Interviewer: The target is a HigA family addiction module antidote protein from a Chloroflexota bacterium: MATKQQIETDALIPPGEHLREELEARGLTQKELARRMGRPPQVVSEICRGKREITADIALDLERALETPAYIWMNLESQYQLRLARQRRQLSATG

The starting nanobody, numbered sequentially like the target: QVQLQESGGGLVQAGGSLRLSCAASGNTYGLFLLGWYRQAPGKEREFVAAISRRGNTYYADSVKGRFTISRDNAKNTVYLQMNSLKPEDTAVYYCASIFSGYWGQGTQVTVSS

This is the structural model for those sequences.
């Protein structure tokens, strides 16, 4: 994959939606994911509800627990935060 | 790895309709968020629509109300129903595995005035 083929999503999709999808596909509960990550279940539930950002350390724990590369989680989080910020700026500019 | 194969493009008059299909296969996380991007000549590729495995849909403002994305999870196929087409919708439409970063080869949609 060339660097220009990495997808920069403009969709306002929280990383927690992706995490919920992955858990459902694997048949894993949020509690079991938290155990694999070595984190309290509240951390996973907050990510899934969009109340907690995915930090680099959390992304590495997700990679270990799910084998989904950490950079995918970091990219999803950063794109989401940029999209939110742009949306806020556009709404302020238009009214 | 993810494989994406688009179909359904073509030439259509303004005001017409067209339905694109994307057959997808691959690893588990690569199939969770599928969507469509498009690229007109001389422009950057832009987001059109996406749909999650659970059926949540997302649309660009320019197509909202005219385009409908759907999926058939049994076939791992995503559809884009494009209604009320305008010449500015002319582009190569790419299916995308958004979570994993893969693109299809694209299908041409040309809307004549």

Designer: Every structure and outcome here is computed, not measured in a laboratory.

Interviewer: What do Phe32Leu and Leu33Ile do in the binder's CDR1?

Designer: Predicted binding improves, and this becomes the working design. Leu32 keeps phenylalanine's contacts with target Glu21 and Glu22 but gives up Ala25. Ile33 holds target Ile13 and adds His18. The reshaped hydrophobic pair may fit this helix better, though neither mutation can take sole credit.

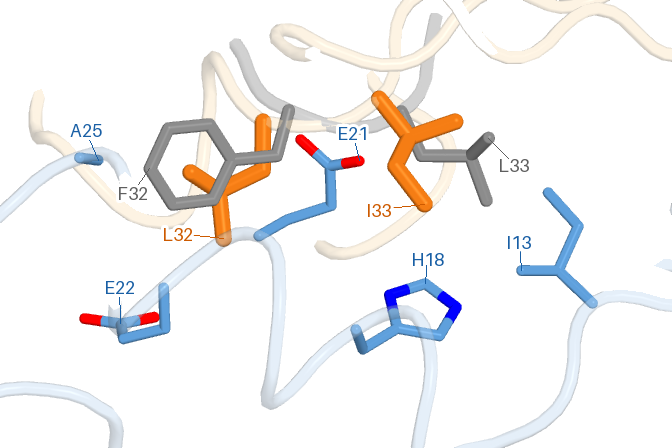
Phe32Leu and Leu33Ile near target Ile13, His18, Glu21 and Glu22, with old side chains gray, new ones orange and target residues blue. Each close-up shows one of several predicted models, with close polar atoms joined by dashes; the text goes by what most predictions agree on, which may be fewer bonds.

Interviewer: How about Leu32Ile with Ser100Glu in CDR3?

Designer: The calculation strongly disfavors them, and no reliable pose emerges. Leu32 lay against target Glu21 and Glu22, while Ser100 had no consistent partner. Branching nearer the backbone or adding charge beside an acidic surface could be responsible.

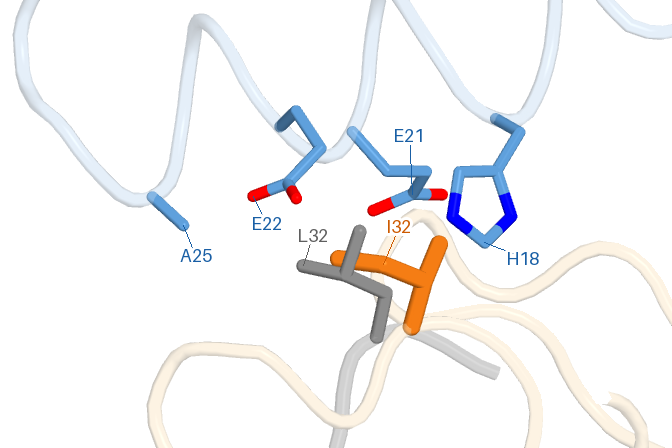
Leu32Ile beside target His18, Glu21, Glu22 and Ala25.

Interviewer: And Arg54Leu in CDR2, with Tyr102Pro in CDR3?

Designer: Predicted binding drops sharply, leaving the placement uncertain. Arg54 formed salt bridges with target Glu17 and Glu21, which leucine cannot make. Proline also replaces a ring resting on target Ala2 and Lys4, and may constrain the loop.

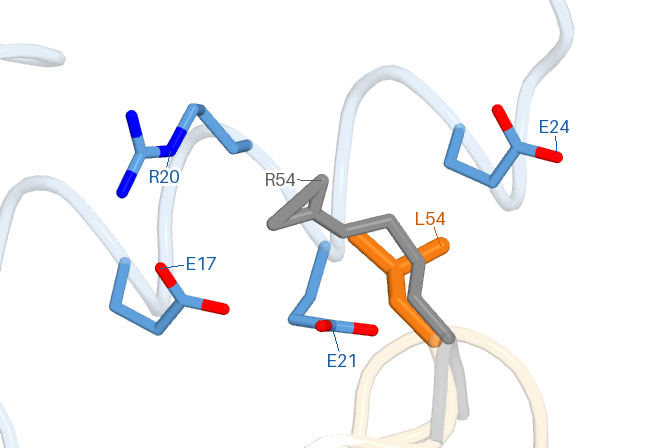
Arg54Leu, overlaid on the earlier pose, near target Glu17, Arg20, Glu21 and Glu24.

Interviewer: What happens with Tyr29Lys and Leu32Ala in CDR1?

Designer: The modelled interaction gets weaker, with no dependable pose. Tyr29 covered target Thr68, Pro69 and Ile72, and Leu32 met Glu21 and Glu22. Flexible lysine and tiny alanine probably supply less packing surface.

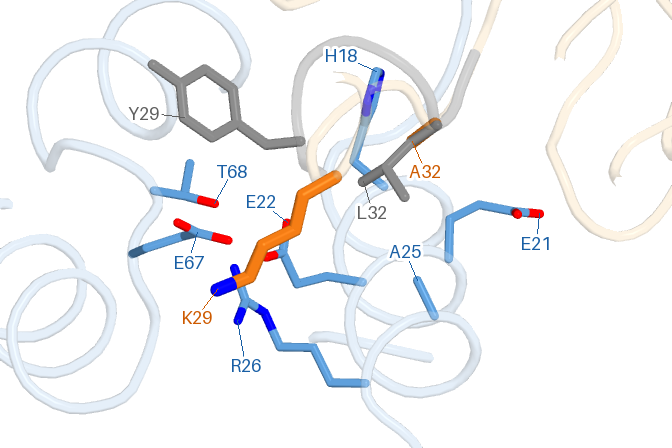
Tyr29Lys and Leu32Ala, overlaid on the earlier pose, near target Glu21, Glu22 and Thr68.

Interviewer: Asn27Tyr and Gly30Tyr, in the same loop?

Designer: The calculation favors them, and both enter the working design. Neither position had a stable contact before. Now Tyr27 grazes target Arg26, Leu66 and Glu67, and Tyr30 sits on hydrophobic Ile72. Binder Tyr29 moves from the Ile72 patch to Ala25 and Arg26, so the loop seems to cover more surface.

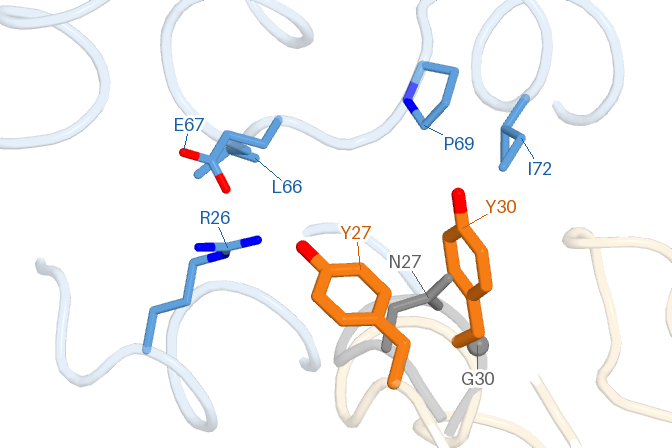
Gly30Tyr and Asn27Tyr near target Arg26, Leu66, Glu67 and Ile72.

Interviewer: What about Arg54Tyr with Ile98Met in CDR3?

Designer: They are computed to be highly unfavorable, and the binder finds no convincing position. Ile98 had no regular partner, whereas tyrosine forfeits the salt bridges to target Glu17 and Glu21, making the lost charge the likelier cause.

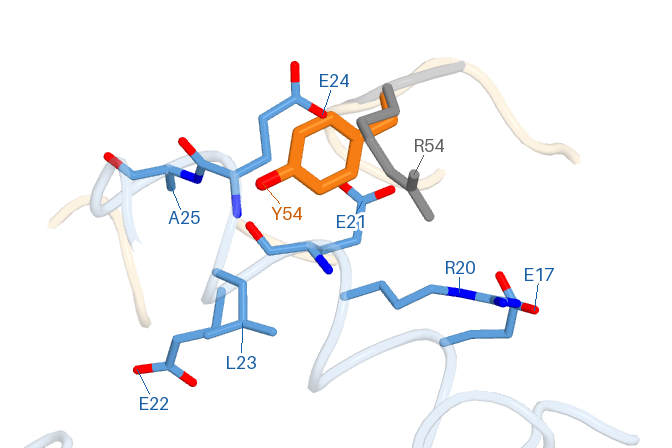
Arg54Tyr, overlaid on the earlier pose, near target Glu17, Arg20, Glu21 and Glu24.

Interviewer: Ile33Arg together with Gly101Lys in CDR3?

Designer: Predicted binding is greatly reduced, without a trustworthy pose. Ile33 leaned on target His18, where a long, charged side chain may not fit. Lysine might also disturb the backbone hydrogen bond between Gly101 and target Gln5.

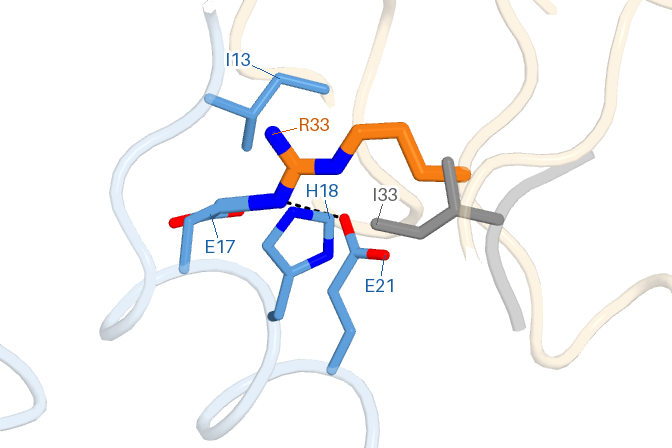
Ile33Arg near target Ile13, Glu17, His18 and Glu21.

Interviewer: How does Tyr30Gly fare with Ser52Thr in CDR2?

Designer: The modelled interaction weakens. Threonine preserves serine's hydrogen bond to target Glu21 and adds contact with Glu17, but glycine leaves Ile72 behind. That suggests the Tyr30 ring is useful.

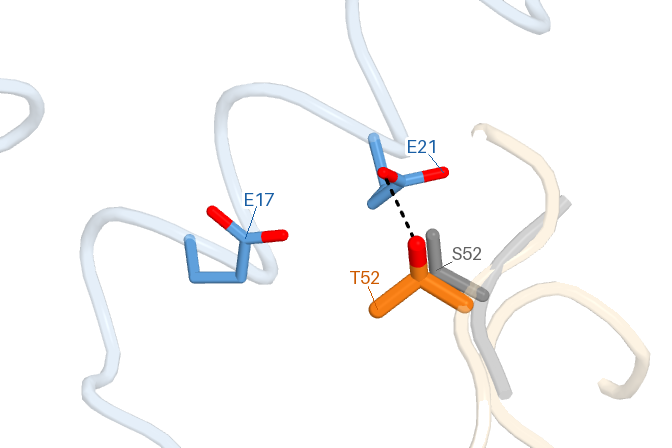
Ser52Thr beside target Glu17 and Glu21.

Interviewer: And Tyr29His with Phe99Leu in CDR3?

Designer: The calculation disfavors this candidate. His29 gains a hydrogen bond to target Glu22 but loses Ala25. Leu99 retains target His18 and Leu76, trading Ile13 for Ile72. Smaller side chains may fill these sites less well, though the contacts don't settle it.

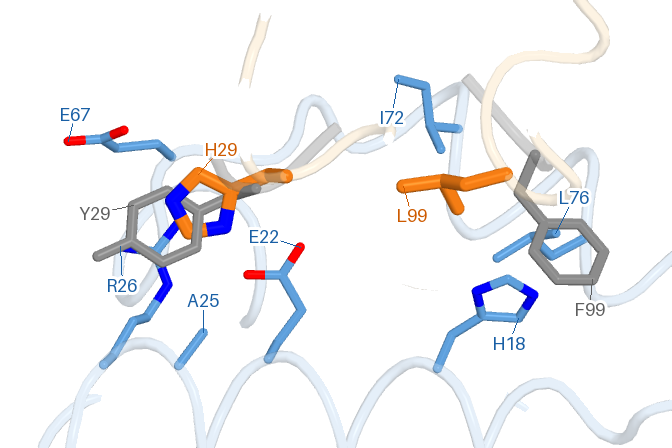
Phe99Leu and Tyr29His near target His18, Glu22, Arg26, Ile72 and Leu76.

Interviewer: What of Tyr58Arg in CDR2, with Phe99Val?

Designer: Predicted binding falls steeply, and the pose is unresolved. Tyr58 rested on target Ile13, and Phe99 on Ile13, His18 and Leu76. A charged arginine and a short valine probably replace those rings poorly on a largely hydrophobic surface.

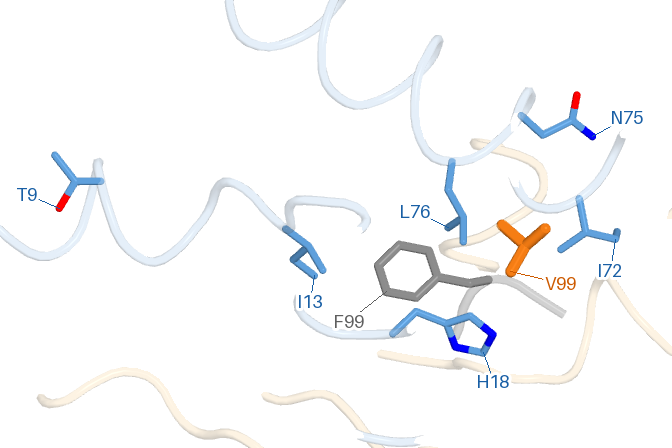
Phe99Val near target Ile13, His18, Ile72 and Leu76.

Interviewer: Ile98Met with Tyr102Ile?

Designer: The modelled interaction gets much stronger, making this the working design. Flexible Met98 reaches target Ile13, which Ile98 did not, while Ile102 gives up tyrosine's contacts with Ala2 and Lys4. Binder Leu32 also gains target Ala25, and Ile33 gains Glu21. The binder may settle more closely against the helix.

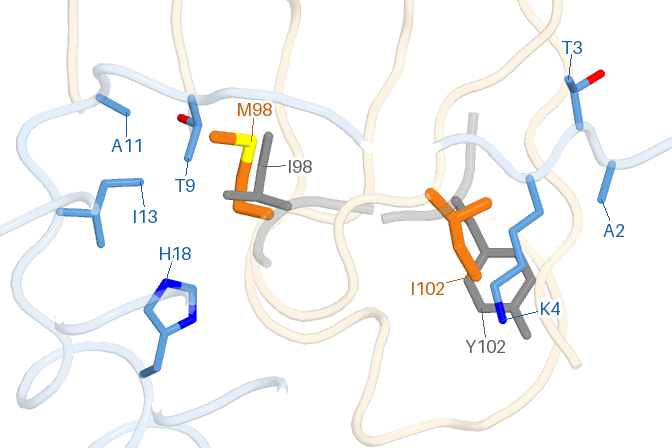
Tyr102Ile and Ile98Met near target Ala2, Lys4 and Ile13.

Interviewer: What do Leu32Phe and Ser100Gly do?

Designer: They are strongly disfavored by the calculation. Phe32 touches the same target residues as leucine, while position 100 swaps a faint contact with Ile72 for one with Gln5. The pose shifts, separating Tyr29 from target Ala25 and Arg26, and Met98 from Ile13. Extra bulk or a looser loop could explain it.

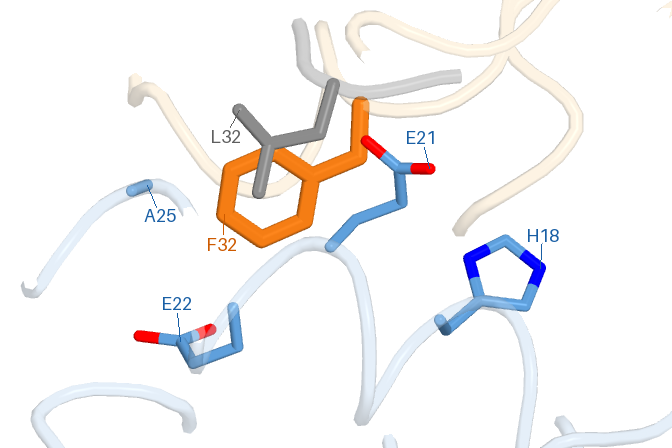
Leu32Phe beside target His18, Glu21, Glu22 and Ala25.

Interviewer: And Phe99Val with Ile102Tyr?

Designer: Predicted binding is much reduced. Phe99 spanned target His18, Thr68, Ile72, Trp73 and Leu76, but valine reaches only His18 and Leu76, apparently underfilling the site. Position 102 has no lasting contact either way, and Met98 loses target Ile13.

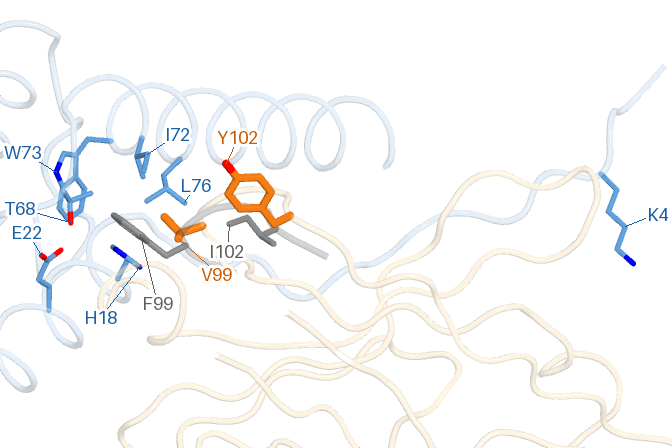
Phe99Val and Ile102Tyr near target Lys4, His18, Ile72, Trp73 and Leu76.

Interviewer: How about Ile33Val and Phe99Ile?

Designer: The pair is computed to be very unfavorable, with no well-defined pose. Both side chains stay hydrophobic but shrink, so they may fall short of target Ile13, His18 and Glu21 at position 33, and the Trp73 patch at 99.

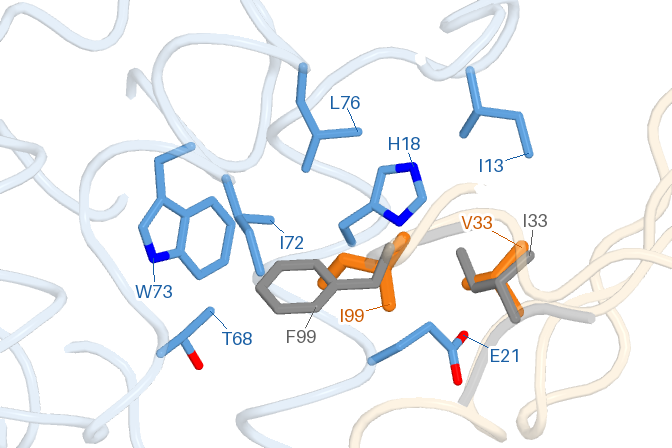
Phe99Ile and Ile33Val near target Ile13, His18, Glu21, Ile72 and Trp73.

Interviewer: Tyr29His with Leu32Met?

Designer: The modelled interaction becomes far weaker, and the placement is unreliable. Tyr29 lay on target Ala25 and Arg26, and Leu32 on Glu21, Glu22 and Ala25. A smaller ring and a more flexible chain may hold this helix less firmly.

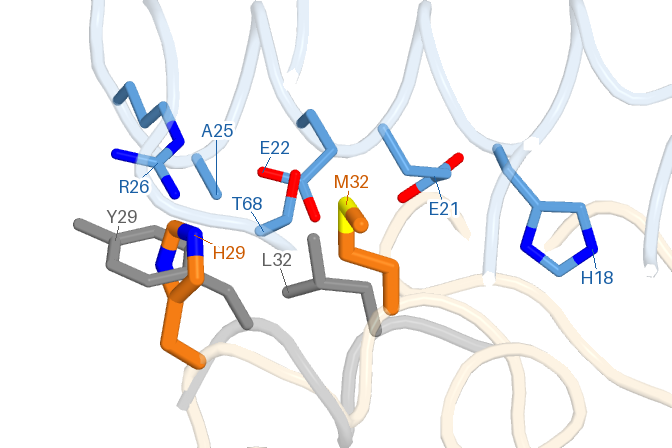
Leu32Met and Tyr29His, overlaid on the earlier pose, near target Glu21, Glu22, Ala25 and Arg26.

Interviewer: What about Tyr27Arg and Phe99Tyr?

Designer: Predicted binding suffers a large drop. Arg27 loses tyrosine's light contacts with target Arg26 and Glu67. Tyr99 only brushes Ile72 and Leu76, and the pose moves. Its added hydroxyl may be hard to bury where phenylalanine fitted.

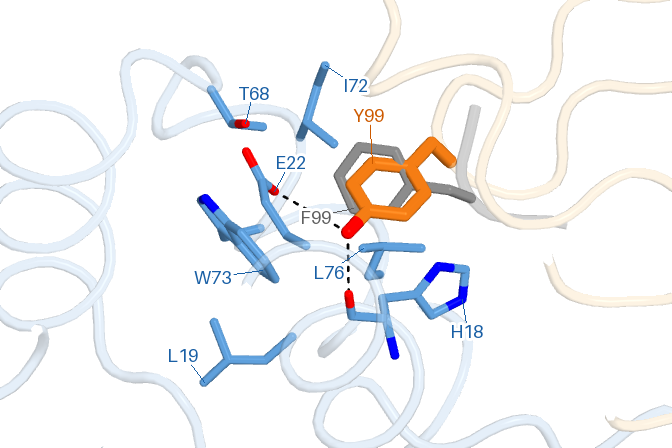
Phe99Tyr near target His18, Thr68, Ile72, Trp73 and Leu76.

Interviewer: And Ile33Arg with Arg54Trp?

Designer: The calculation heavily disfavors them and yields no credible pose. Arginine puts charge where Ile33 met target Ile13, His18 and Glu21, while tryptophan cannot form salt bridges with Glu17 and Glu21. Either could contribute.

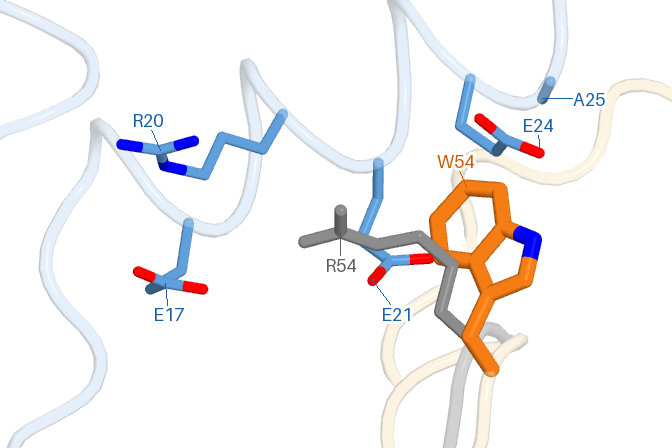
Arg54Trp, overlaid on the earlier pose, near target Glu17, Arg20, Glu21 and Glu24.

Interviewer: Which design comes out best?

Designer: The one carrying Asn27Tyr, Gly30Tyr, Phe32Leu, Leu33Ile, Ile98Met and Tyr102Ile. Its predicted binding is far better than the start's, with a confidently modelled interface.

Its sequence is: QVQLQESGGGLVQAGGSLRLSCAASGYTYYLLILGWYRQAPGKEREFVAAISRRGNTYYADSVKGRFTISRDNAKNTVYLQMNSLKPEDTAVYYCASMFSGIWGQGTQVTVSS

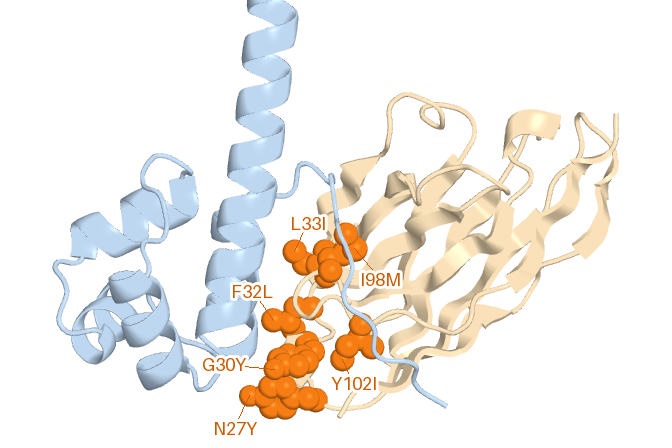
The whole final complex, with the target pale blue, the binder pale orange and side chains that differ from the start as orange spheres.

Interviewer: What does this target want from a binder?

Designer: The predictions favor hydrophobic packing beside a polar anchor. Binder Arg54 supplies positive charge to target Glu17 and Glu21, while Ser52 and the Arg53 backbone hydrogen-bond to Glu21. Phe99 offers a nonpolar ring to the site around target His18, Ile72, Trp73 and Leu76. Medium-sized aliphatic Leu32 and Ile33 fit along the Glu21 helix, and Ile33, Tyr58 and Met98 cover target Ile13. Aromatic Tyr29 suits target Ala25 and Arg26, and Tyr30 suits Ile72.

The predictions argue against removing the charge at binder position 54, adding charge at 33, shrinking 29 or 30, and making 99 smaller or more polar. Since the mutations come in pairs, each individual preference remains an inference.